Reading an antibody interface with an HxlR family regulator

The target, an HxlR family transcriptional regulator from the PVC group: MTNQIAAAKSKCPLTDLVDIIGGRWKVLALWRLIDGCKRFTELRRAMPGVTQKMLTQQLRQLEEDGLVTRKIYPQVPPKVEYRLTKTGEELCTLLVTLADWATLHMPALEAGKVTKKRMTETQEVIV

The starting antibody Fv: VH: QVQLQQSGPDVVRPGVSVKISCKGSGYDFTESNIHWVKQSHAKSLEWIGVIIIRLDLIKYNQKFKGKAAITVDKSSSTAYLELARLTSEDSAIYYCASKDSSDFEDYWGQGTSVTVSS VL: DIVLTQSPATLSVTPGDSVSLSCRASQTIGDDLHWYQQKSHESPRLLIKYATELASGIPSRFSGSGSGTDFTLSINSVETEDFGMYFCQQDDPLNITFGAGTKLELK

Predicted structure:
């Protein structure tokens, strides 16, 4: 999306947050790190449908954004784990609250999502 | 060696509360998560909740909100489960379990029997 | 909430028999399913992680299979020490669900 830099002019910090963590895989990766460090393969297993390439890219972006860090243990063979940074931990505490809200309202949200999916599929046929 | 040592059995009257302790040793207690599990006479296991110690984050099974309170004392490496307003339905064995998300290892305490006697 | 349905409730077998225990999830959970053994008067013990991986120190006569919604724990040539309860468990960092268990007992 070539205009995401222009959207940084937004005064709402929530839109900036959505740009950073937006997407199913980033949120799910953060979620799976709430209970502690995980190796790459453990994360991939906890994220059905993610490819190795996609998870690598998502973790790199989360690292660049300061939400996740890599911990390398100097042993043979080397052990590499991902964990939340302090900032990532603070964010995830808030995400748990948001997840609780989503759970309470999910039936209504899913009804609206089904309607949108049906409209999107109709538009894809026209294109 | 990782060990979780729970407090001994309790026999209590209905309406009072009980506090079960779970002391961890042999590992970094602050990097672990302590789960509490109820095992009733039907041998079924019910998850009560968890404390993610590093985040100071507590999550309860909705069924146990208002019944259970999970706390931790980091300086003594001890987690606690308090059960309020006990009834005969609370008579069970209560376990703590430390789940290490790295390499998916877990460790269980020996269990604490709580008997609510009229 | 995810419901895990285990069957059968009880298996009565003779040592040396091979058995299979079933666990079915109410919705797809990928391979996020674990198996526990609980012998009489003991705490639960992890047997199988992620549907198919043997936990540390578990004999190779135990194996797990399945993905999605249907999972199986197999015990090849049951030994007397294997009698007890077997639970499947779905693991989400903030929400854990157990099946009701299968009792493996001497015939």

The site spans helical residues such as W31, I34, E42, R45, E89 and V96, loop residues including D35, K38, R39 and P48, and strand residues E81 and R83. Target residues have no prefix, while H: and L: mark the antibody's heavy and light chains, each numbered sequentially. Every structure and binding outcome here is computed, not measured.

1. Suppose someone swaps in H:N33→S/L:E53→D. Is that an upgrade for predicted binding? Yes, an upgrade on the start. In CDR-H1, serine gives up asparagine's hydrogen bond to the D35 backbone. In CDR-L2, the shorter aspartate keeps the salt bridge to R45 without packing against it. L:D31 gains a backbone-to-backbone hydrogen bond with R45, L:D32 meets A46 and L:Y50 meets E42. The shorter side chains may let the light chain settle closer. Both are carried forward.

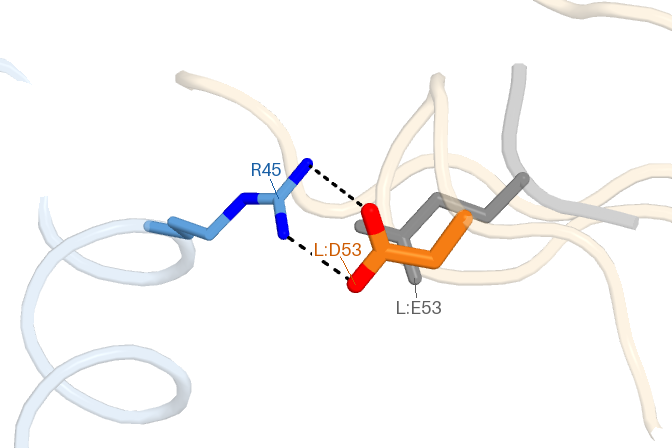
L:E53→D beside R45, with the old side chain gray, the new one orange and the target blue. Only one of the repeated predictions is pictured each time, with dashes for its possible hydrogen bonds; the text goes by what most predictions agree on, which may be fewer bonds.

2. Is the H:I52→S/L:G30→W variant expected to lose grip on the target? Yes, its predicted grip loosens greatly. Serine in CDR-H2 surrenders most of isoleucine's packing on I34 and D35. Tryptophan in CDR-L1 reaches P48, but L:D31 loses its backbone bond and packing with R45, and L:D32 leaves A46. Either mutation could be responsible.

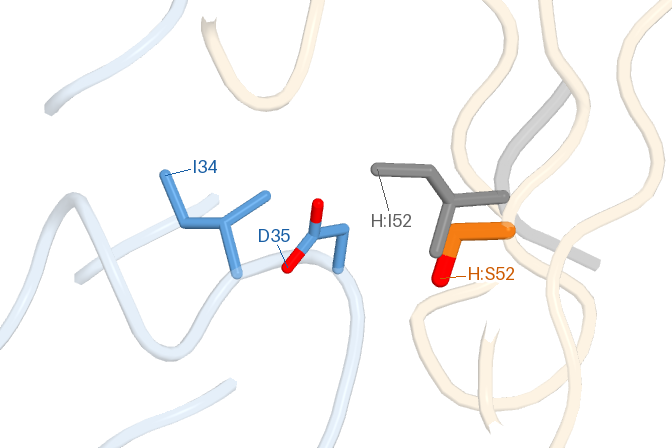
H:I52→S with target I34 and D35.

3. How should H:L55→F/L:G30→H rank against the running best in predicted binding? Far below it. Phenylalanine in CDR-H2 keeps the E89 contact and adds I34, while histidine rests on P48. Yet the same R45 and A46 contacts vanish as with tryptophan. Although neither L:G30 replacement is tested alone, the repetition suggests that bulk here unseats CDR-L1.

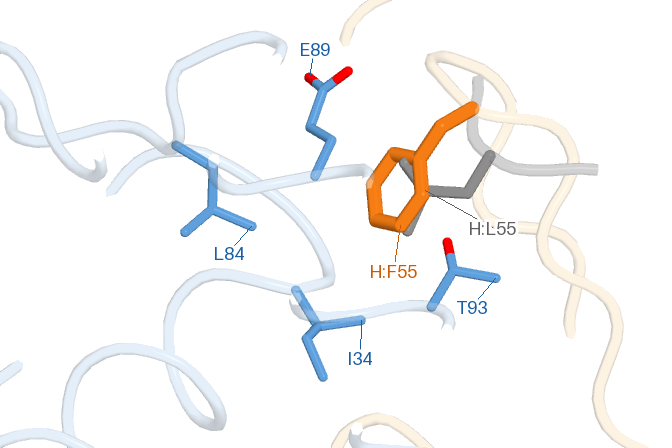
H:L55→F with target I34, L84, E89 and T93.

4. Is H:S101→G a predicted upgrade? Yes, and it joins the running best. This CDR-H3 serine only grazes G36, C37, K38 and E42, and glycine merely brushes C37. The gains lie elsewhere: H:S102 packs against K38, and L:Y50 hydrogen-bonds to E42. Glycine's small size and flexibility probably help the loop fit.

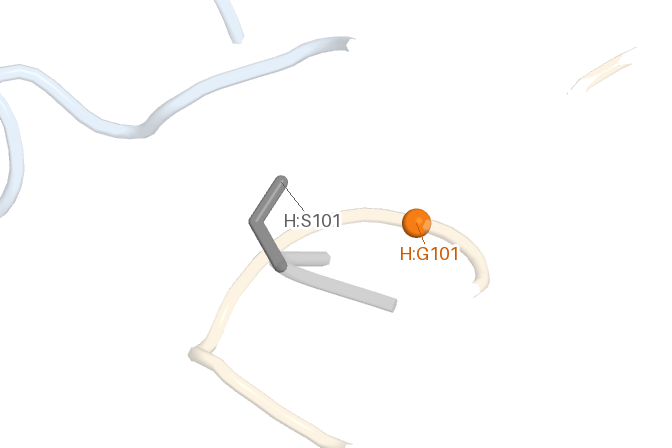
H:S101→G, with the old binder laid onto the new pose.

5. Suppose L:A55→E goes in. Does predicted binding improve? No, it is more of a wash. Neither residue makes steady target contact from this CDR-L2 position, so the added charge apparently has no partner. Alanine stays.

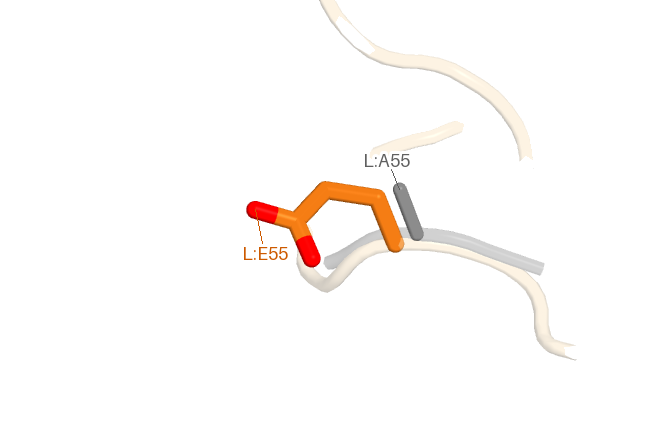
L:A55→E, with no target residue close enough to draw.

6. Does the H:S102→I/L:D53→P variant lose grip in the prediction? Yes, by a wide margin. Isoleucine in CDR-H3 loses serine's hydrogen bond to E81 and its packing on K38 and E81. Proline touches R45 but cannot form aspartate's salt bridge. H:D103 also loses its bonds to R39 and E42, and new H:F104 packing on K38 and R39 seems poor compensation. Polar pairings fail on both chains, so the blame cannot be divided.

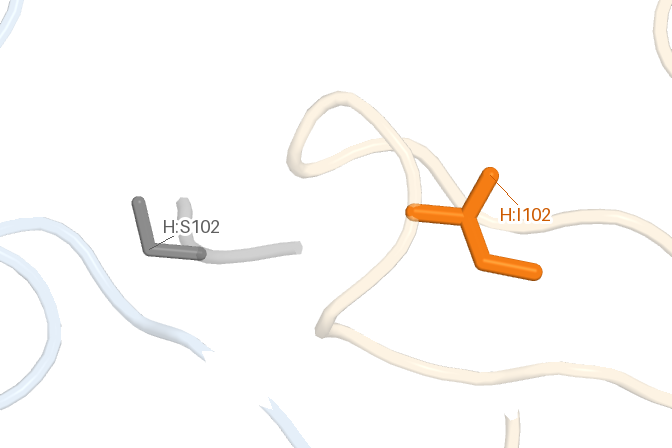
H:S102→I, with the old binder overlaid on the new pose.

7. Where does H:K59→R/H:F104→A rank in predicted binding? Below the running best. Arginine in CDR-H2 preserves the salt bridge to target D100 and adds packing on V96. Alanine in CDR-H3 keeps the backbone hydrogen bond to E42, but L:Y50 loses its own bond to that glutamate. The phenyl ring may help position L:Y50, though the pairing leaves this uncertain.

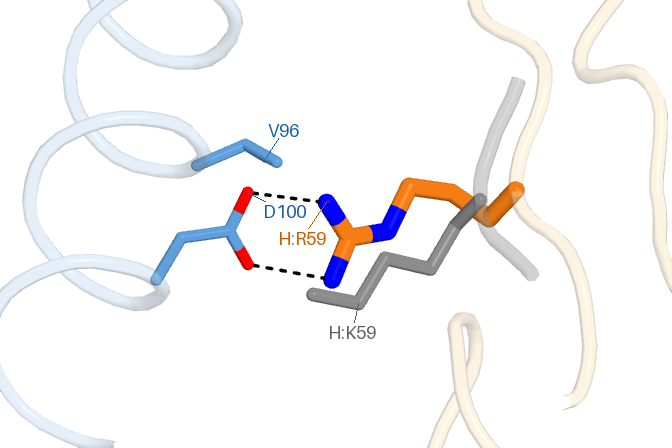
H:K59→R with target V96 and D100.

8. Is H:S102→Y/H:F104→M an upgrade in computed binding? No, a downgrade. Tyrosine trades serine's E81 hydrogen bond and K38 packing for bonds to K79 and the C37 backbone. Methionine only skims E42, losing the backbone bond, and L:Y50 again loses its E42 bond. That loss accompanies both nonaromatic replacements of H:F104, hinting that the ring matters.

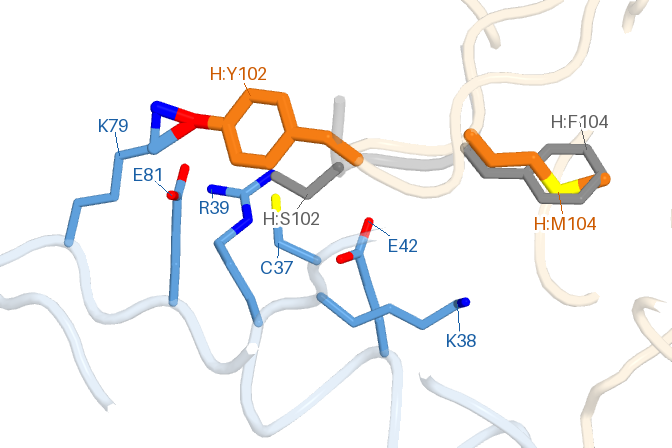
H:S102→Y/H:F104→M with target C37, K38, R39, E42, K79 and E81.

9. Suppose H:L57→Y is swapped in. Is that better for predicted binding? No, it is a downgrade. Tyrosine keeps this CDR-H2 position's packing on V96 and adds a hydrogen bond to target D100, while H:R54 moves away from the like-charged R83. These changes look favorable and do not explain the decline.

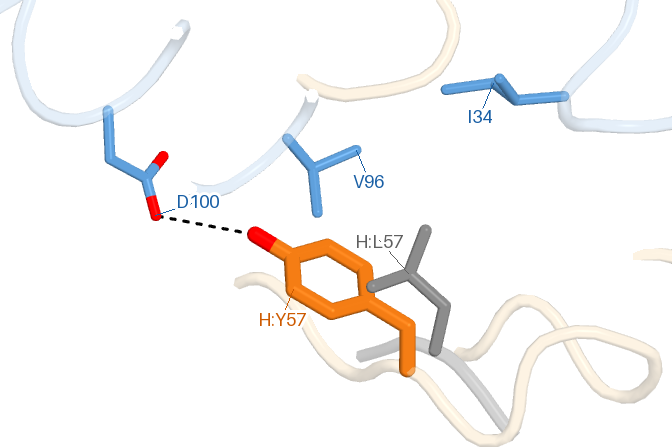
H:L57→Y with target I34, V96 and D100.

10. Is H:D100→L/L:D31→E expected to loosen the grip? No, the predicted grip tightens, and both mutations are kept. CDR-H3 position 100 has no steady target contact before or after. In CDR-L1, glutamate retains aspartate's salt bridge, packing and backbone bond with R45. A longer reach to the arginine or one less charge in CDR-H3 might help, but the contacts do not settle it.

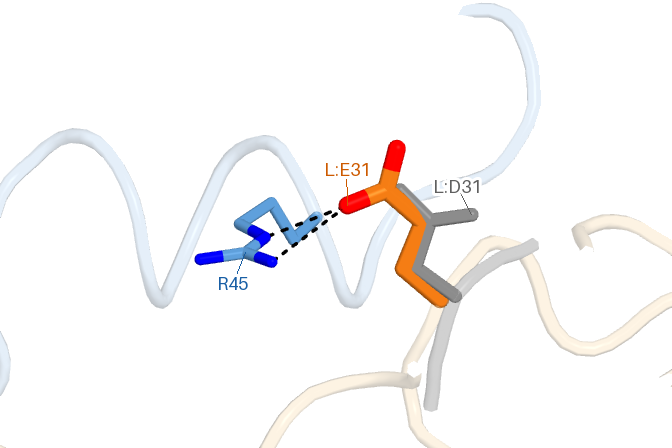
L:D31→E beside target R45.

11. How does H:R54→T/H:G101→R rank in predicted binding? Below the running best. Threonine in CDR-H2 removes a like-charge encounter with R83 but forfeits the salt bridge and packing with E89. Arginine at 101 only brushes C37, Y73 and E81, although H:D103 gains a salt bridge to K79. The lost E89 pairing, the bulk replacing glycine, or both may be the cost.

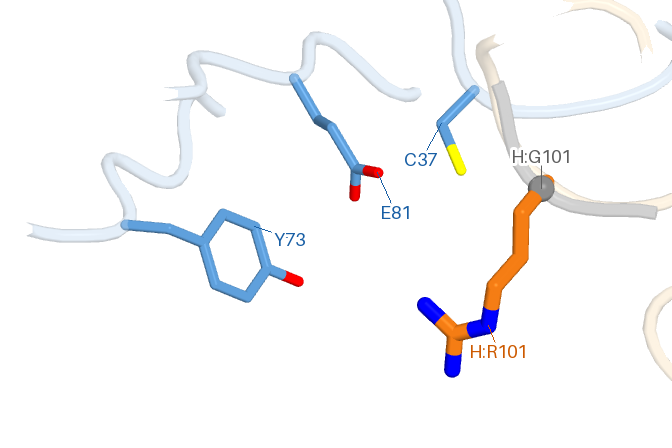
H:G101→R with target C37, Y73 and E81.

12. Is H:F104→Y/L:T52→S a predicted upgrade? No, more of a sidegrade, and it is not kept. Tyrosine maintains the backbone bond to E42, and serine in CDR-L2 maintains threonine's hydrogen bond to R45. Preserving the ring and the hydroxyl seems to preserve the fit.

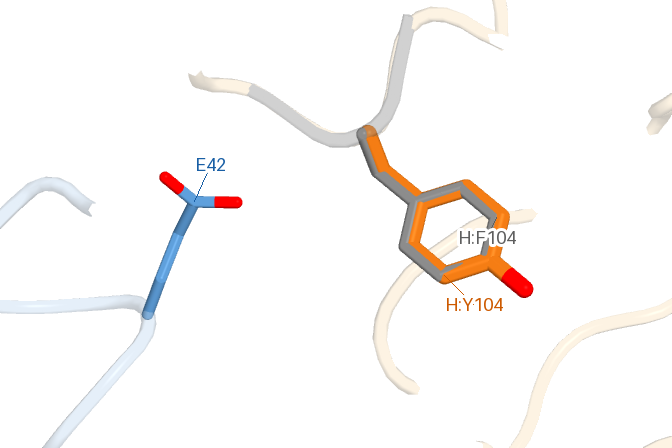
H:F104→Y beside target E42.

13. Suppose L:D92→G is introduced. Does predicted binding gain? No, it is about even, so aspartate stays. Glycine in CDR-L3 still hydrogen-bonds to W31, using its backbone, while L:P93 loses its packing on that tryptophan. The acidic side chain appears dispensable.

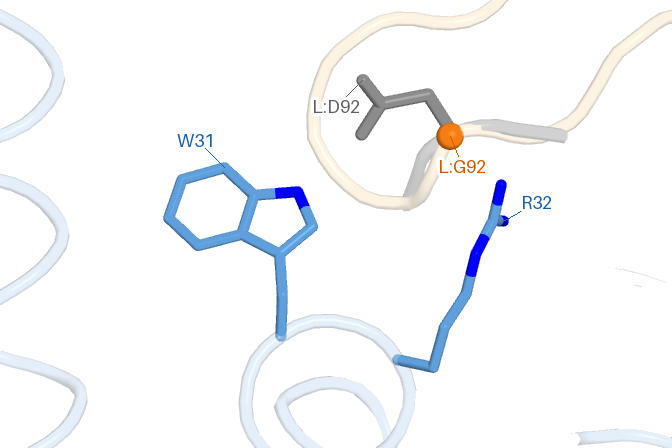
L:D92→G with target W31 and R32.

14. Does L:D32→Y/L:L94→V weaken the modelled grip? No, it stays about the same. Tyrosine in CDR-L1 exchanges the R32 salt bridge for broad packing on R32, K38, E42, R45 and A46, plus a bond to the E42 backbone. Valine in CDR-L3 holds W31 but no longer reaches I34 or V96, which L:P93 and H:K59 respectively pick up. H:I52 loses its packing and H:F104 its E42 bond. Gains and losses may cancel, and neither mutation is kept.

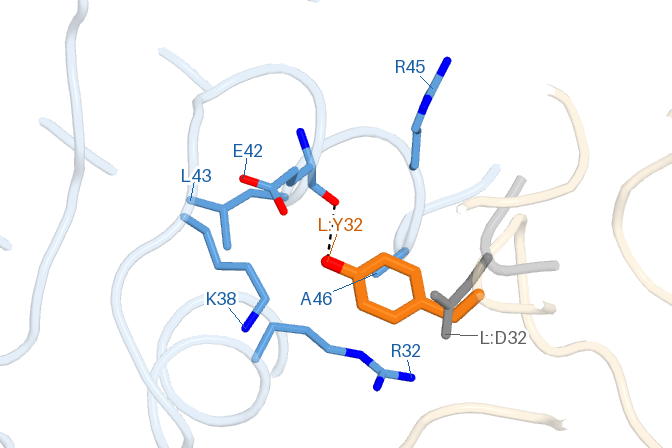
L:D32→Y with target R32, K38, E42, L43, R45 and A46.

15. Where does L:I29→V/L:T52→L fall in predicted binding? Level with the running best, which stands. Like isoleucine, valine in CDR-L1 only grazes R45 and P48. Leucine loses threonine's hydrogen bond to R45, perhaps tolerably because L:E31, L:Y50 and L:D53 still hold that residue.

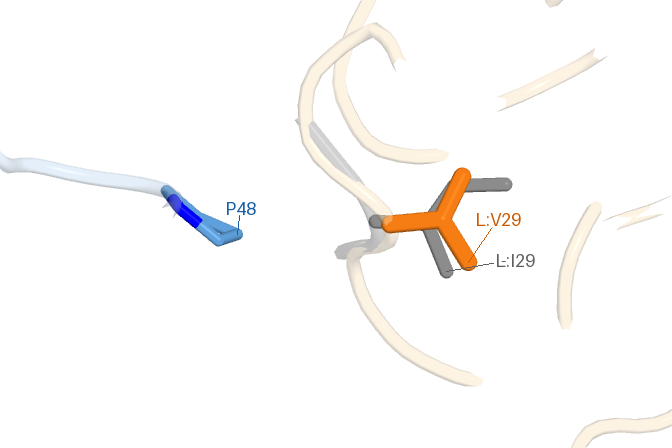
L:I29→V near target P48.

16. Is H:K59→N an upgrade in the prediction? No, another sidegrade, and lysine stays. Neutral asparagine hardly reaches target D100, so the salt bridge disappears. That pairing apparently contributes little.

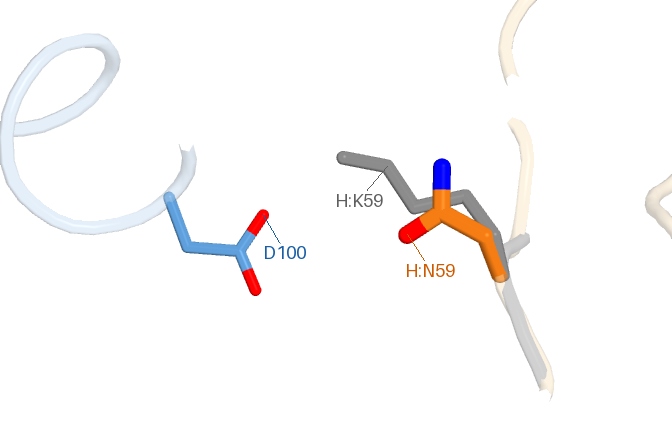
H:K59→N near target D100.

The best design overall is variant 10, which carries H:N33→S/H:D100→L/H:S101→G/L:D31→E/L:E53→D. It has a confidently modelled interface and is predicted to bind far better than the start.

Its sequence: VH: QVQLQQSGPDVVRPGVSVKISCKGSGYDFTESSIHWVKQSHAKSLEWIGVIIIRLDLIKYNQKFKGKAAITVDKSSSTAYLELARLTSEDSAIYYCASKLGSDFEDYWGQGTSVTVSS VL: DIVLTQSPATLSVTPGDSVSLSCRASQTIGEDLHWYQQKSHESPRLLIKYATDLASGIPSRFSGSGSGTDFTLSINSVETEDFGMYFCQQDDPLNITFGAGTKLELK

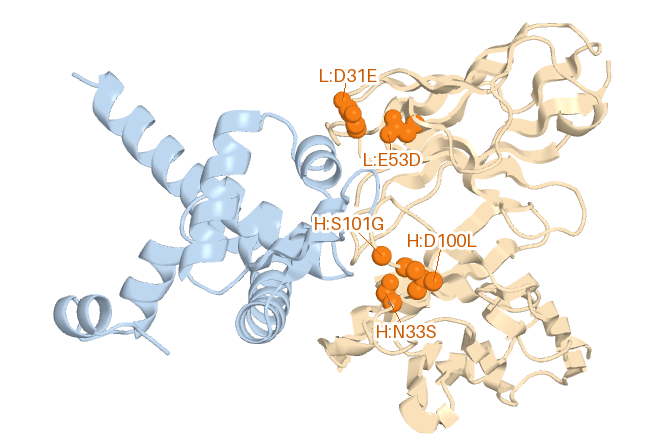
The final complex, with the target pale blue, the binder pale orange and the side chains that differ from the start as orange spheres.

What does this target want from a binder? The predictions favor surrounding R45 with acidic side chains at L:31 and L:53, a backbone bond from L:31, and L:Y50, which also bonds to E42. In CDR-H3 they favor glycine at H:101, a small hydroxyl at H:102 for E81, an acid at H:103 for R39 and an aromatic ring at H:104. The best model also pairs H:R54 with E89 and H:E31 with R83, and covers W31, I34 and V96 with nonpolar H:I52, H:L57, L:P93 and L:L94. There is more latitude at H:59, L:52, L:55 and L:92.

The predictions argue against tyrosine at H:57 and, on the less certain evidence of paired mutations, against bulk at L:30, H:101 or H:102, proline at L:53, and losing the ring at H:104. They give little reward to an added contact when the existing bonds to R45 and E42 are disturbed.